The target is a putative antitoxin of the TIGR02293 family, from a Pseudomonadaceae toxin-antitoxin system. Its site combines helical surface with neighbouring loops, and the binder is an antibody Fv. Nothing here has been made or tested: structures and outcomes alike are predictions.

Target sequence: MASAVIKRFTPSRRTDDSLWDEIGLPSRGEALYRVVRDGLRYSTFCQIAELAGTDSKLLAEILDISPTTAHRRAKAGRFSPHESDRIIRFAQALAAAVKLFEGDRVQARSWMQAPVKGLGNKPPVDMLATSVEAEAVLDLIGRLEHGIVA

Starting Fv: VH: QVQLQESGPGLVKPSETLSLTCTVSGYSINPRYFWGWIRQPPGKGLEWIGSINARGATEYNPSLKTRVTISVDTSKNQFSLKLSSVTAADTAVYYCARVDMTVDEDSPFIHISLDIWGQGTMVTVSS VL: QSALTQPPSASGSPGQSVTISCTGTSSDVGRYDSVSWYQQHPGKAPKLMIYEVSKRPSGVPDRFSGSKSGNTASLTVSGLQAEDEADYYCSSLARNNLLVFGGGTKLTVL

Modelled complex:
């Protein structure tokens, strides 16, 4: 018990950016806006898919990116700004879910795939293609974070 | 009304691949449920193999992960199990099941149960 | 993860109550409210009797009940009937989304 208390050190209470550091992206702000406007690298998209416990083909389907478009982006090395915005939105939802589960990526991935009664029995992954739906997912995560300890 | 039925060869030679299909009737495969495989060696207990959903997302028992592939074909309303490099230890009754995995709106914790089972099919691994 | 521990057998006379235990760890039974119980008659597929620790599916008699305390889940069968003679398995969610089963309990109705 004593070592567990010692390990509850939390000097960095701001943002846990470990997922963003792994993929080499800023977690927010103007630096992130520029990444989206410049077009996200295809290699970064593949890293996001791996972190989500899936592959690039399935992630493209989740984000409504056609197989033909995905193939062209793989050869070009970058996505369009519009596509990059959707990919970053997915990464933001995944990061929020990982934070909700205190870093447990396996639980976060399963939560993203599980039908949620508060989302009309849809899995969160099915709600990330539009900004309105993604906002509903992030709002739910926020409510759960503030209500878990109750 | 929802029924699951396993099909496939009942005898498989060592080192070959065990291949089973589960046909779902009375319900169309969609993202609401996962679809799973469980096995039971003769006279022994139940062992989880893994599951898949309609989108193709899989979860595998780590002890079998290197040998297991689960796939889904929504147009045929079927899902399948392949287990490679079988030995006598893989002799068992194989069940398919519907996996109810849901989250309540006020808790992040997942609930999981196997609410509909197939009748099971015996697969013997023998020379 | 680790298998769940059940007694290998249990017995009772018709009309009595029998409780079957299912002991796990703080990483499965003690962590999640995802304990289920399955009844299996010889030669038949398992049937879900209890889910989410204590809930009954439609069609399961209320003489089947479930509970949990700490790392141990319990199935209680009251008003024991001959048809209750079967094998009973518990299951729980464990870490890494692994579903783990108990070793099973053979319930005999005397």
């Amino acid at each position: 018990m004593a070592s567990a208390v010692i390990k509850r050190f939390t000097p960095s209470r701001r943002t846990d950016d470990s997922l963003w550091d792994e993929i080499g992206l800023p977690s927010r702000g103007e630096a992130l806006y520029r990444v989206v406007r410049d077009g996200l690298r295809y290699s970064t998209f593949c890293q996001i898919a791996e972190l989500a416990g899936t592959d690039s083909k399935l992630l493209a389907e989740i984000l409504d990116i056609s197989p033909t478009t995905a193939h062209r982006r793989a050869k070009a090395g970058r996505f369009s700004p519009h596509e990059s915005d959707r990919i970053i939105r997915f990464a933001q939802a995944l990061a929020a879910a990982v934070k909700l589960f205190e870093g447990d990526r396996v639980q976060a991935r399963s939560w993203m795939q599980a039908p949620v009664k508060g989302l009309g029995n849809k899995p969160p992954v099915d709600m990330l293609a539009t900004s309105v739906e993604a906002e509903a997912v992030l709002d739910l995560i926020g409510r759960l974070e503030h209500g878990i300890v109750a | 009304q929802v029924q699951l039925q396993e099909s496939g060869p009942g005898l498989v030679k060592p080192s070959e691949t065990l291949s089973l299909t589960c046909t779902v009737s009375g319900y169309s495969i969609n993202p609401r449920y996962f679809w799973g495989w469980i096995r039971q060696p003769p006279g022994k207990g139940l062992e989880w193999i893994g599951s898949i959903n309609a989108r193709g997302a899989t979860e595998y028992n780590p002890s079998l992960k290197t040998r297991v592939t689960i796939s889904v074909d929504t147009s045929k309303n079927q899902f399948s199990l392949k287990l490679s490099s079988v030995t006598a230890a893989d002799t068992a009754v194989y069940y398919c099941a519907r996996v109810d995995m849901t989250v309540d709106e006020d808790s992040p914790f997942i609930h999981i149960s196997l609410d509909i089972w197939g009748q099971g099919t015996m697969v013997t691994v023998s020379s | 993860q680790s298998a769940l521990t059940q007694p290998p057998s249990a017995s009772g006379s018709p009309g009595q109550s029998v409780t079957i235990s299912c002991t796990g760890t703080s990483s499965d039974v003690g962590r999640y409210d995802s304990v289920s119980w399955y009844q299996q008659h010889p030669g038949k597929a398992p049937k879900l009797m209890i889910y989410e620790v204590s809930k009954r599916p439609s069609g399961v008699p209320d003489r089947f009940s479930g509970s949990k305390s700490g790392n141990t889940a319990s199935l209680t069968v009251s008003g024991l009937q001959a048809e209750d003679e079967a094998d009973y398995y518990c299951s729980s969610l464990a870490r890494n989304n692994l579903l783990v089963f108990g070793g099973g309990t053979k319930l005999t109705v005397l």

The site centres on the target's stretch from L100 to K117. Numbering is sequential along each chain, and antibody residues are marked VH or VL. Each candidate is built from, and compared with, the best design so far, called the reference.

The first candidate changes VH D to S at position 104, and the modelled interface is essentially unchanged. The aspartate forms a salt bridge with target K117, while serine has no stable partner. The bridge seems dispensable, perhaps because water competes for both charges.

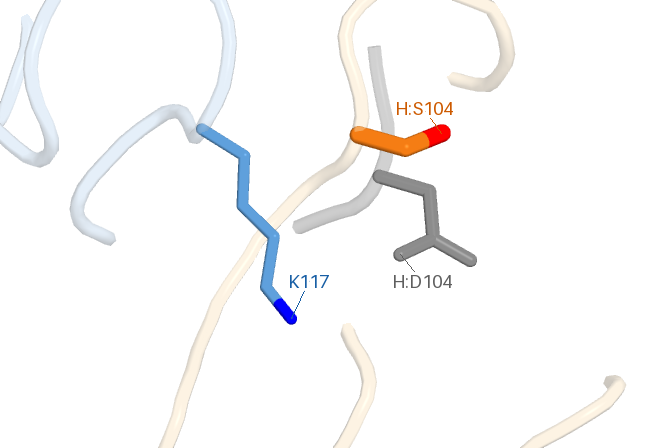
VH D to S at position 104 near target K117, with the old side chain gray, the new one orange and the target blue. The close-ups each come from a single predicted structure, whose polar contacts are dashed; a bond that most other predictions lack is treated as absent in the text.

Next come VH A to L at position 57 and M to D at 101. The modelled interface deteriorates sharply. The original residues pack against target Q113 and A114 respectively, but the variant cannot be placed reliably. Crowding by leucine or a charge beside nonpolar A114 could be responsible.

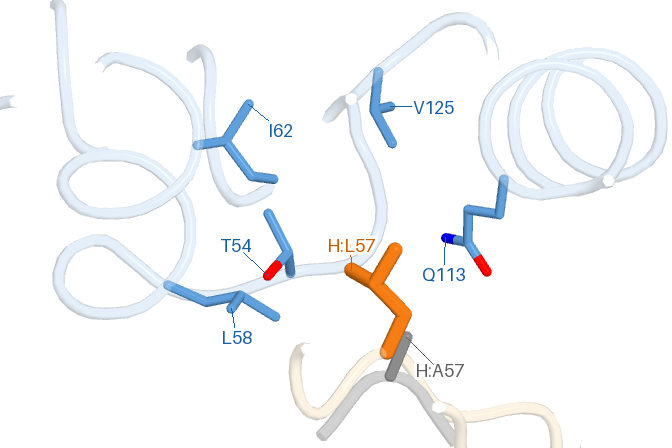
VH A to L at position 57, with target T54, L58, I62, Q113 and V125.

With VH F to I at position 34, G to T at 56, D to S at 106 and F to Y at 109, the modelled interface deteriorates. VH F34 rests on target Q113, whereas the others only graze the target. Losing the ring may matter, but no dependable pose emerges to show it.

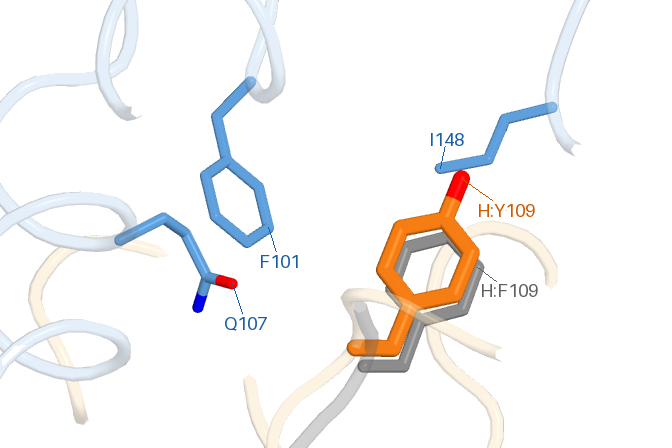
VH F to Y at position 109, with target F101, Q107 and I148.

Pairing VH V to A at position 103 with VL R to D at 31 improves the modelled interface, giving a new reference. Alanine gives up valine's packing on target W111 but keeps the backbone hydrogen bonds to P115 and K117. VH I110 gains contact with A114, and VL D31 merely brushes A4. The smaller side chain may let CDR-H3 settle better, though neither mutation is tested alone.

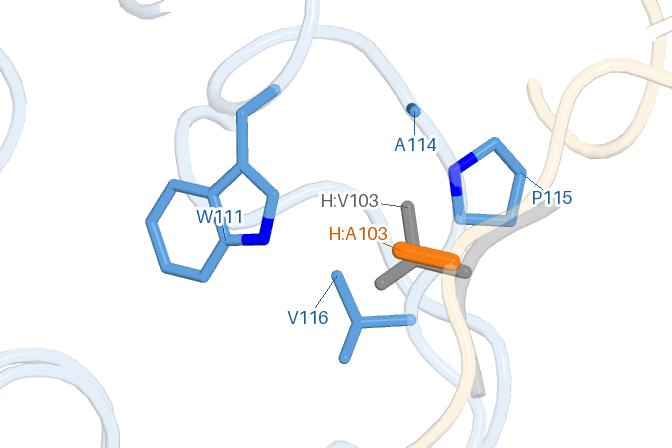
VH V to A at position 103, with target W111, A114, P115 and V116.

The next candidate takes VH D to W at position 106 and P to W at 108. The modelled interface improves, and both are carried forward. Where aspartate hardly reached the target, VH W106 lies against nonpolar V149 and A150. VH W108 keeps proline's contacts with L100 and F101 but loses L144. The pose shifts: VH E59 gains a salt bridge with R109, while VH I110 and VL N97 lose contacts with S110.

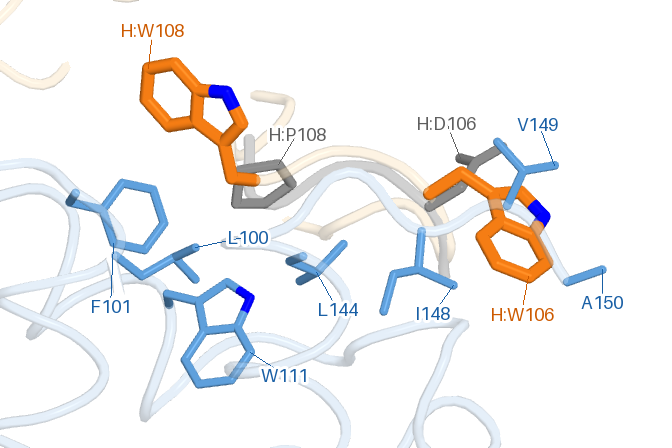
VH D to W at position 106 and P to W at 108, with target residues including L100, F101, V149 and A150.

Changing VH W to D at position 106 alone makes the modelled interface deteriorate greatly. Packing on target V149 and A150 gives way to a glancing contact with L144. The pose moves and VH E59 loses R109, although VL E52 finds K117. In this background, a large nonpolar ring appears to suit the patch much better than a carboxylate.

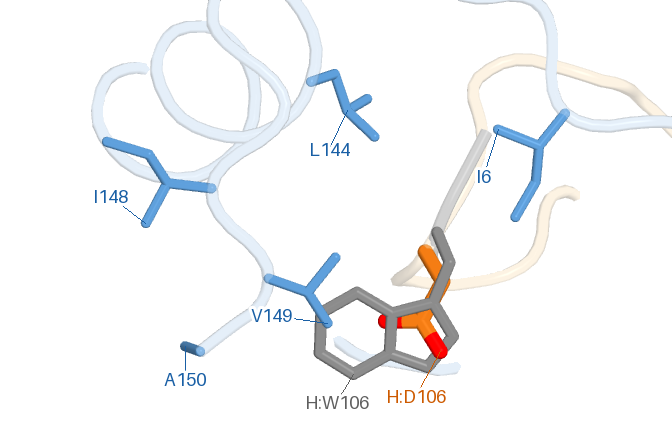
VH W to D at position 106, with target I6, L144, I148, V149 and A150.

VH P to I at position 31 leaves the modelled interface about level, so the reference stands. Proline skims target Q113 and isoleucine skims P123, suggesting a peripheral position. Elsewhere, VH R55 gains L58 while VH W106 loses V149.

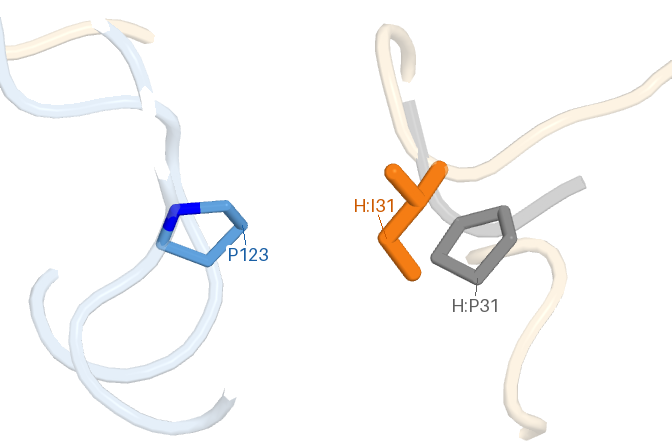
VH P to I at position 31, with target P123.

Another candidate combines VH R to Y at positions 32 and 55, VH E to Y at 59 and VL A to Q at 94. The modelled interface deteriorates badly, with no trustworthy pose. In the reference, VH R32 packs on target P115, VL A94 makes little contact, and VH R55 and E59 form salt bridges with D126 and R109. Neutral tyrosine cannot replace those charges, a plausible cause.

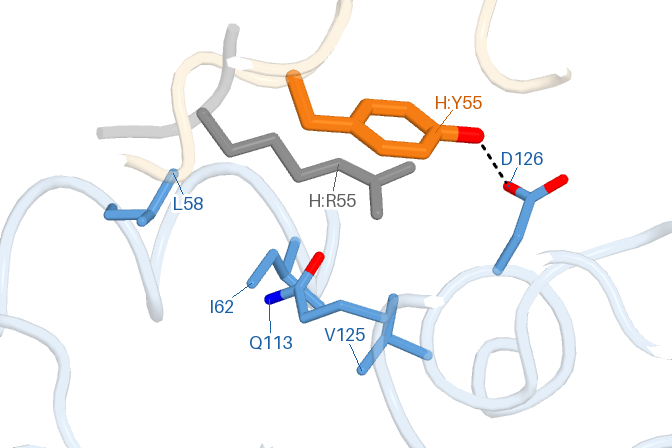
VH R to Y at position 55, with target L58, I62, Q113, V125 and D126.

For VH F to Y at position 34 with E to S at 59, the result is a large deterioration in the modelled interface. The placement is uncertain. Serine lacks the charge to pair with target R109 and the reach to cover V106, while tyrosine adds a hydroxyl near Q113. Either could contribute.

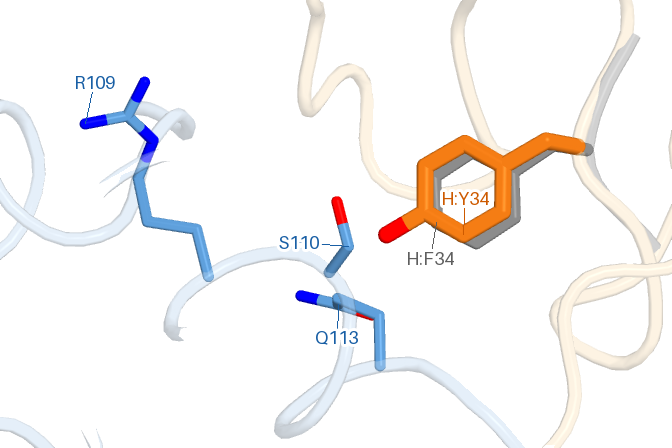
VH F to Y at position 34, laid onto the reference pose, with target R109, S110 and Q113.

Now take VH F to Y at position 34, A to P at 103 and I to W at 110, plus VL Y to L at 32. The modelled interface deteriorates steeply. VH W110 spreads beyond target W111 to F101, Q107, S110 and A114, and VH P103 also packs more widely. But proline has no backbone NH, and the hydrogen bonds to P115 and K117 disappear. VH Y34 leaves Q113, VL L32 loses tyrosine's hydrogen bond to Q107, and in the shifted pose CDR-H2 loses its bonds to Q113 and D126. Extra packing apparently cannot offset these polar losses.

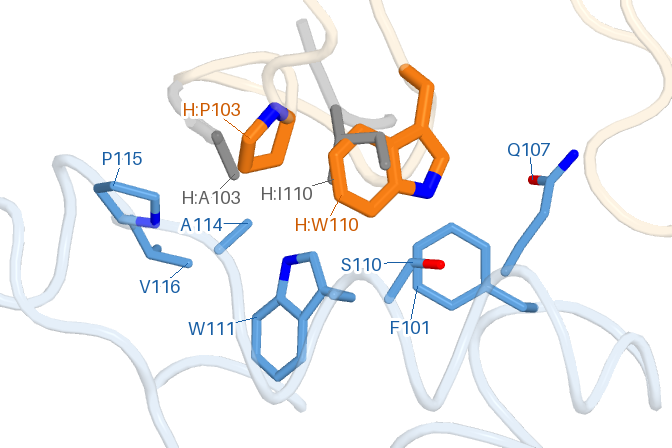
VH A to P at position 103 and I to W at 110, with target residues including F101, W111, A114 and V116.

Combining VH R to T at position 55, T to S at 58 and T to A at 102 with VL Y to L at 32, the modelled interface deteriorates severely. No reliable pose is found. The new side chains cannot reproduce the VH R55 bridge to target D126 or the VL Y32 hydrogen bond to Q107. Those seem likelier causes than trimming VH T102, which packs on P115, or VH T58, which bonds to G53 through its backbone.

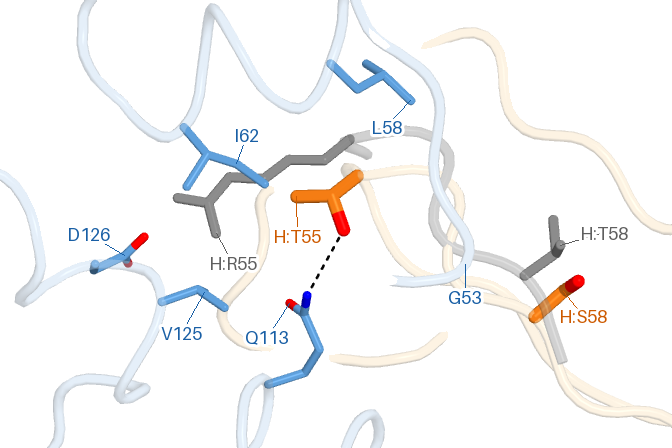
VH R to T at position 55 and T to S at 58, with target residues including G53, I62 and D126.

On its own, VL D to R at position 31 improves the modelled interface and sets a new reference. Aspartate has no steady partner, whereas arginine forms a salt bridge with target E102. The starting design had this arginine without the bridge, so its value probably depends on the shifted pose.

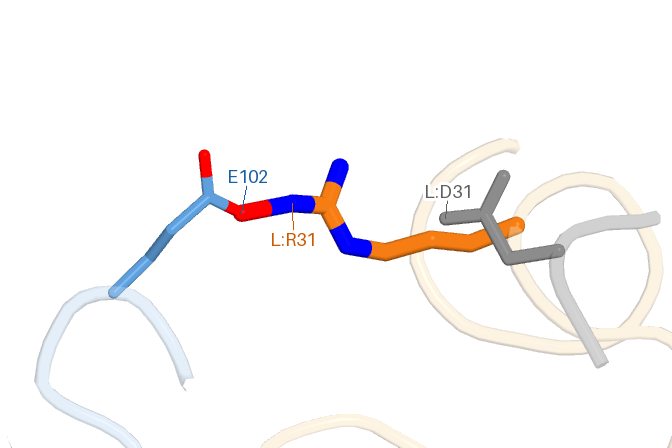
VL D to R at position 31, with target E102.

After VH I to T at position 110, the modelled interface deteriorates substantially. Isoleucine packs on target Q107 and W111, with a backbone hydrogen bond to Q107. Threonine loses that bond and only grazes W111 and A114, and VL Y32 stops packing on Q107. The smaller, more polar residue probably underfills this spot.

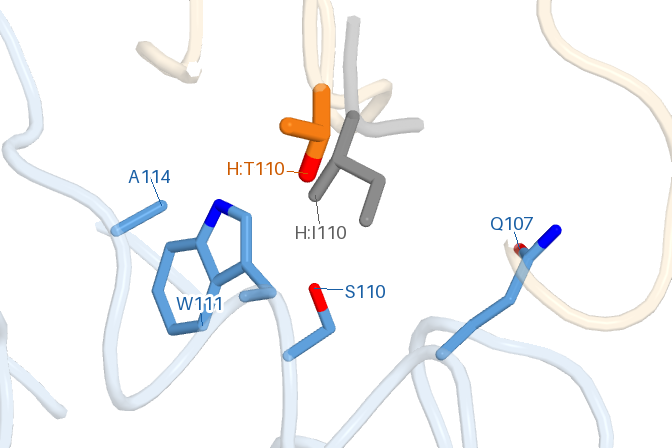
VH I to T at position 110, with target Q107, S110, W111 and A114.

Then come VH N to S at position 53, M to I at 101 and W to P at 108, with VL N to S at 97. The modelled interface improves, making this the reference. VH S53 keeps the hydrogen bond to target Q113 and adds packing. VH P108 retains L100 but releases K7, and VH I110 gains F101. VH I101 touches S110 more lightly than methionine did, VL S97 remains marginal, and VH A103 loses its backbone bonds. These mixed changes do not identify the source of the gain.

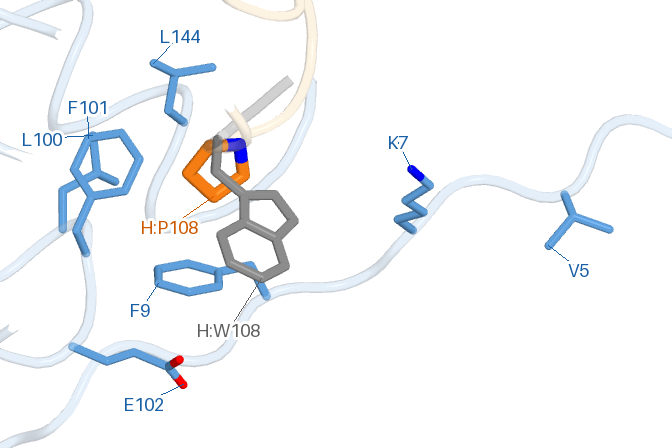
VH W to P at position 108, with target residues including K7, L100, F101 and L144.

VH D to S at position 104 with F to V at 109 leaves the modelled interface much the same, and neither is kept. Position 104 has no steady contact either way. Phenylalanine packs on target K7 while valine just brushes F101, so the ring seems optional.

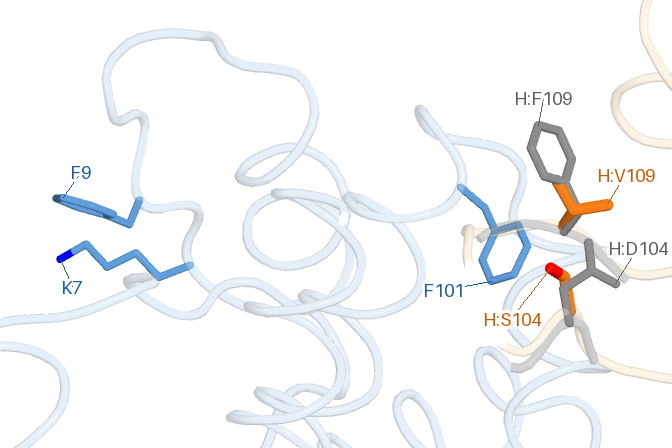
VH D to S at position 104 and F to V at 109, with target K7, F9 and F101.

The best design is the current reference, predicted to be far better than the start. It differs by VH S53, I101, A103 and W106, and VL S97.

Final Fv: VH: QVQLQESGPGLVKPSETLSLTCTVSGYSINPRYFWGWIRQPPGKGLEWIGSISARGATEYNPSLKTRVTISVDTSKNQFSLKLSSVTAADTAVYYCARVDITADEWSPFIHISLDIWGQGTMVTVSS VL: QSALTQPPSASGSPGQSVTISCTGTSSDVGRYDSVSWYQQHPGKAPKLMIYEVSKRPSGVPDRFSGSKSGNTASLTVSGLQAEDEADYYCSSLARNSLLVFGGGTKLTVL

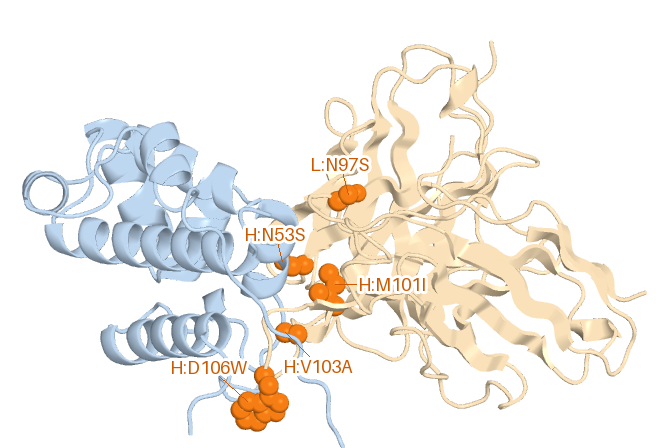
The final complex, with the target pale blue, the Fv pale orange and side chains differing from the start as orange spheres.

For this target, the predictions favor a mid-sized hydrophobic residue at VH 110, against F101, Q107 and W111, and a positive charge at VL 31 facing E102. They also favor tryptophan over aspartate at VH 106, although it has no clear contact in the final model. These preferences rest on single mutations.

With less certainty, since the mutations came in groups, they favor keeping VH R55 opposite D126, VH E59 opposite R109 and VL Y32 hydrogen-bonded to Q107. Around Q113, they favor VH F34, a small residue at VH 57 and a hydrogen-bonding one at VH 53. VH 31, 104 and 109 look tolerant. Avoid shrinking VH 110 to a polar residue, neutralizing the CDR-H2 charges, or adding bulk at the expense of polar pairings.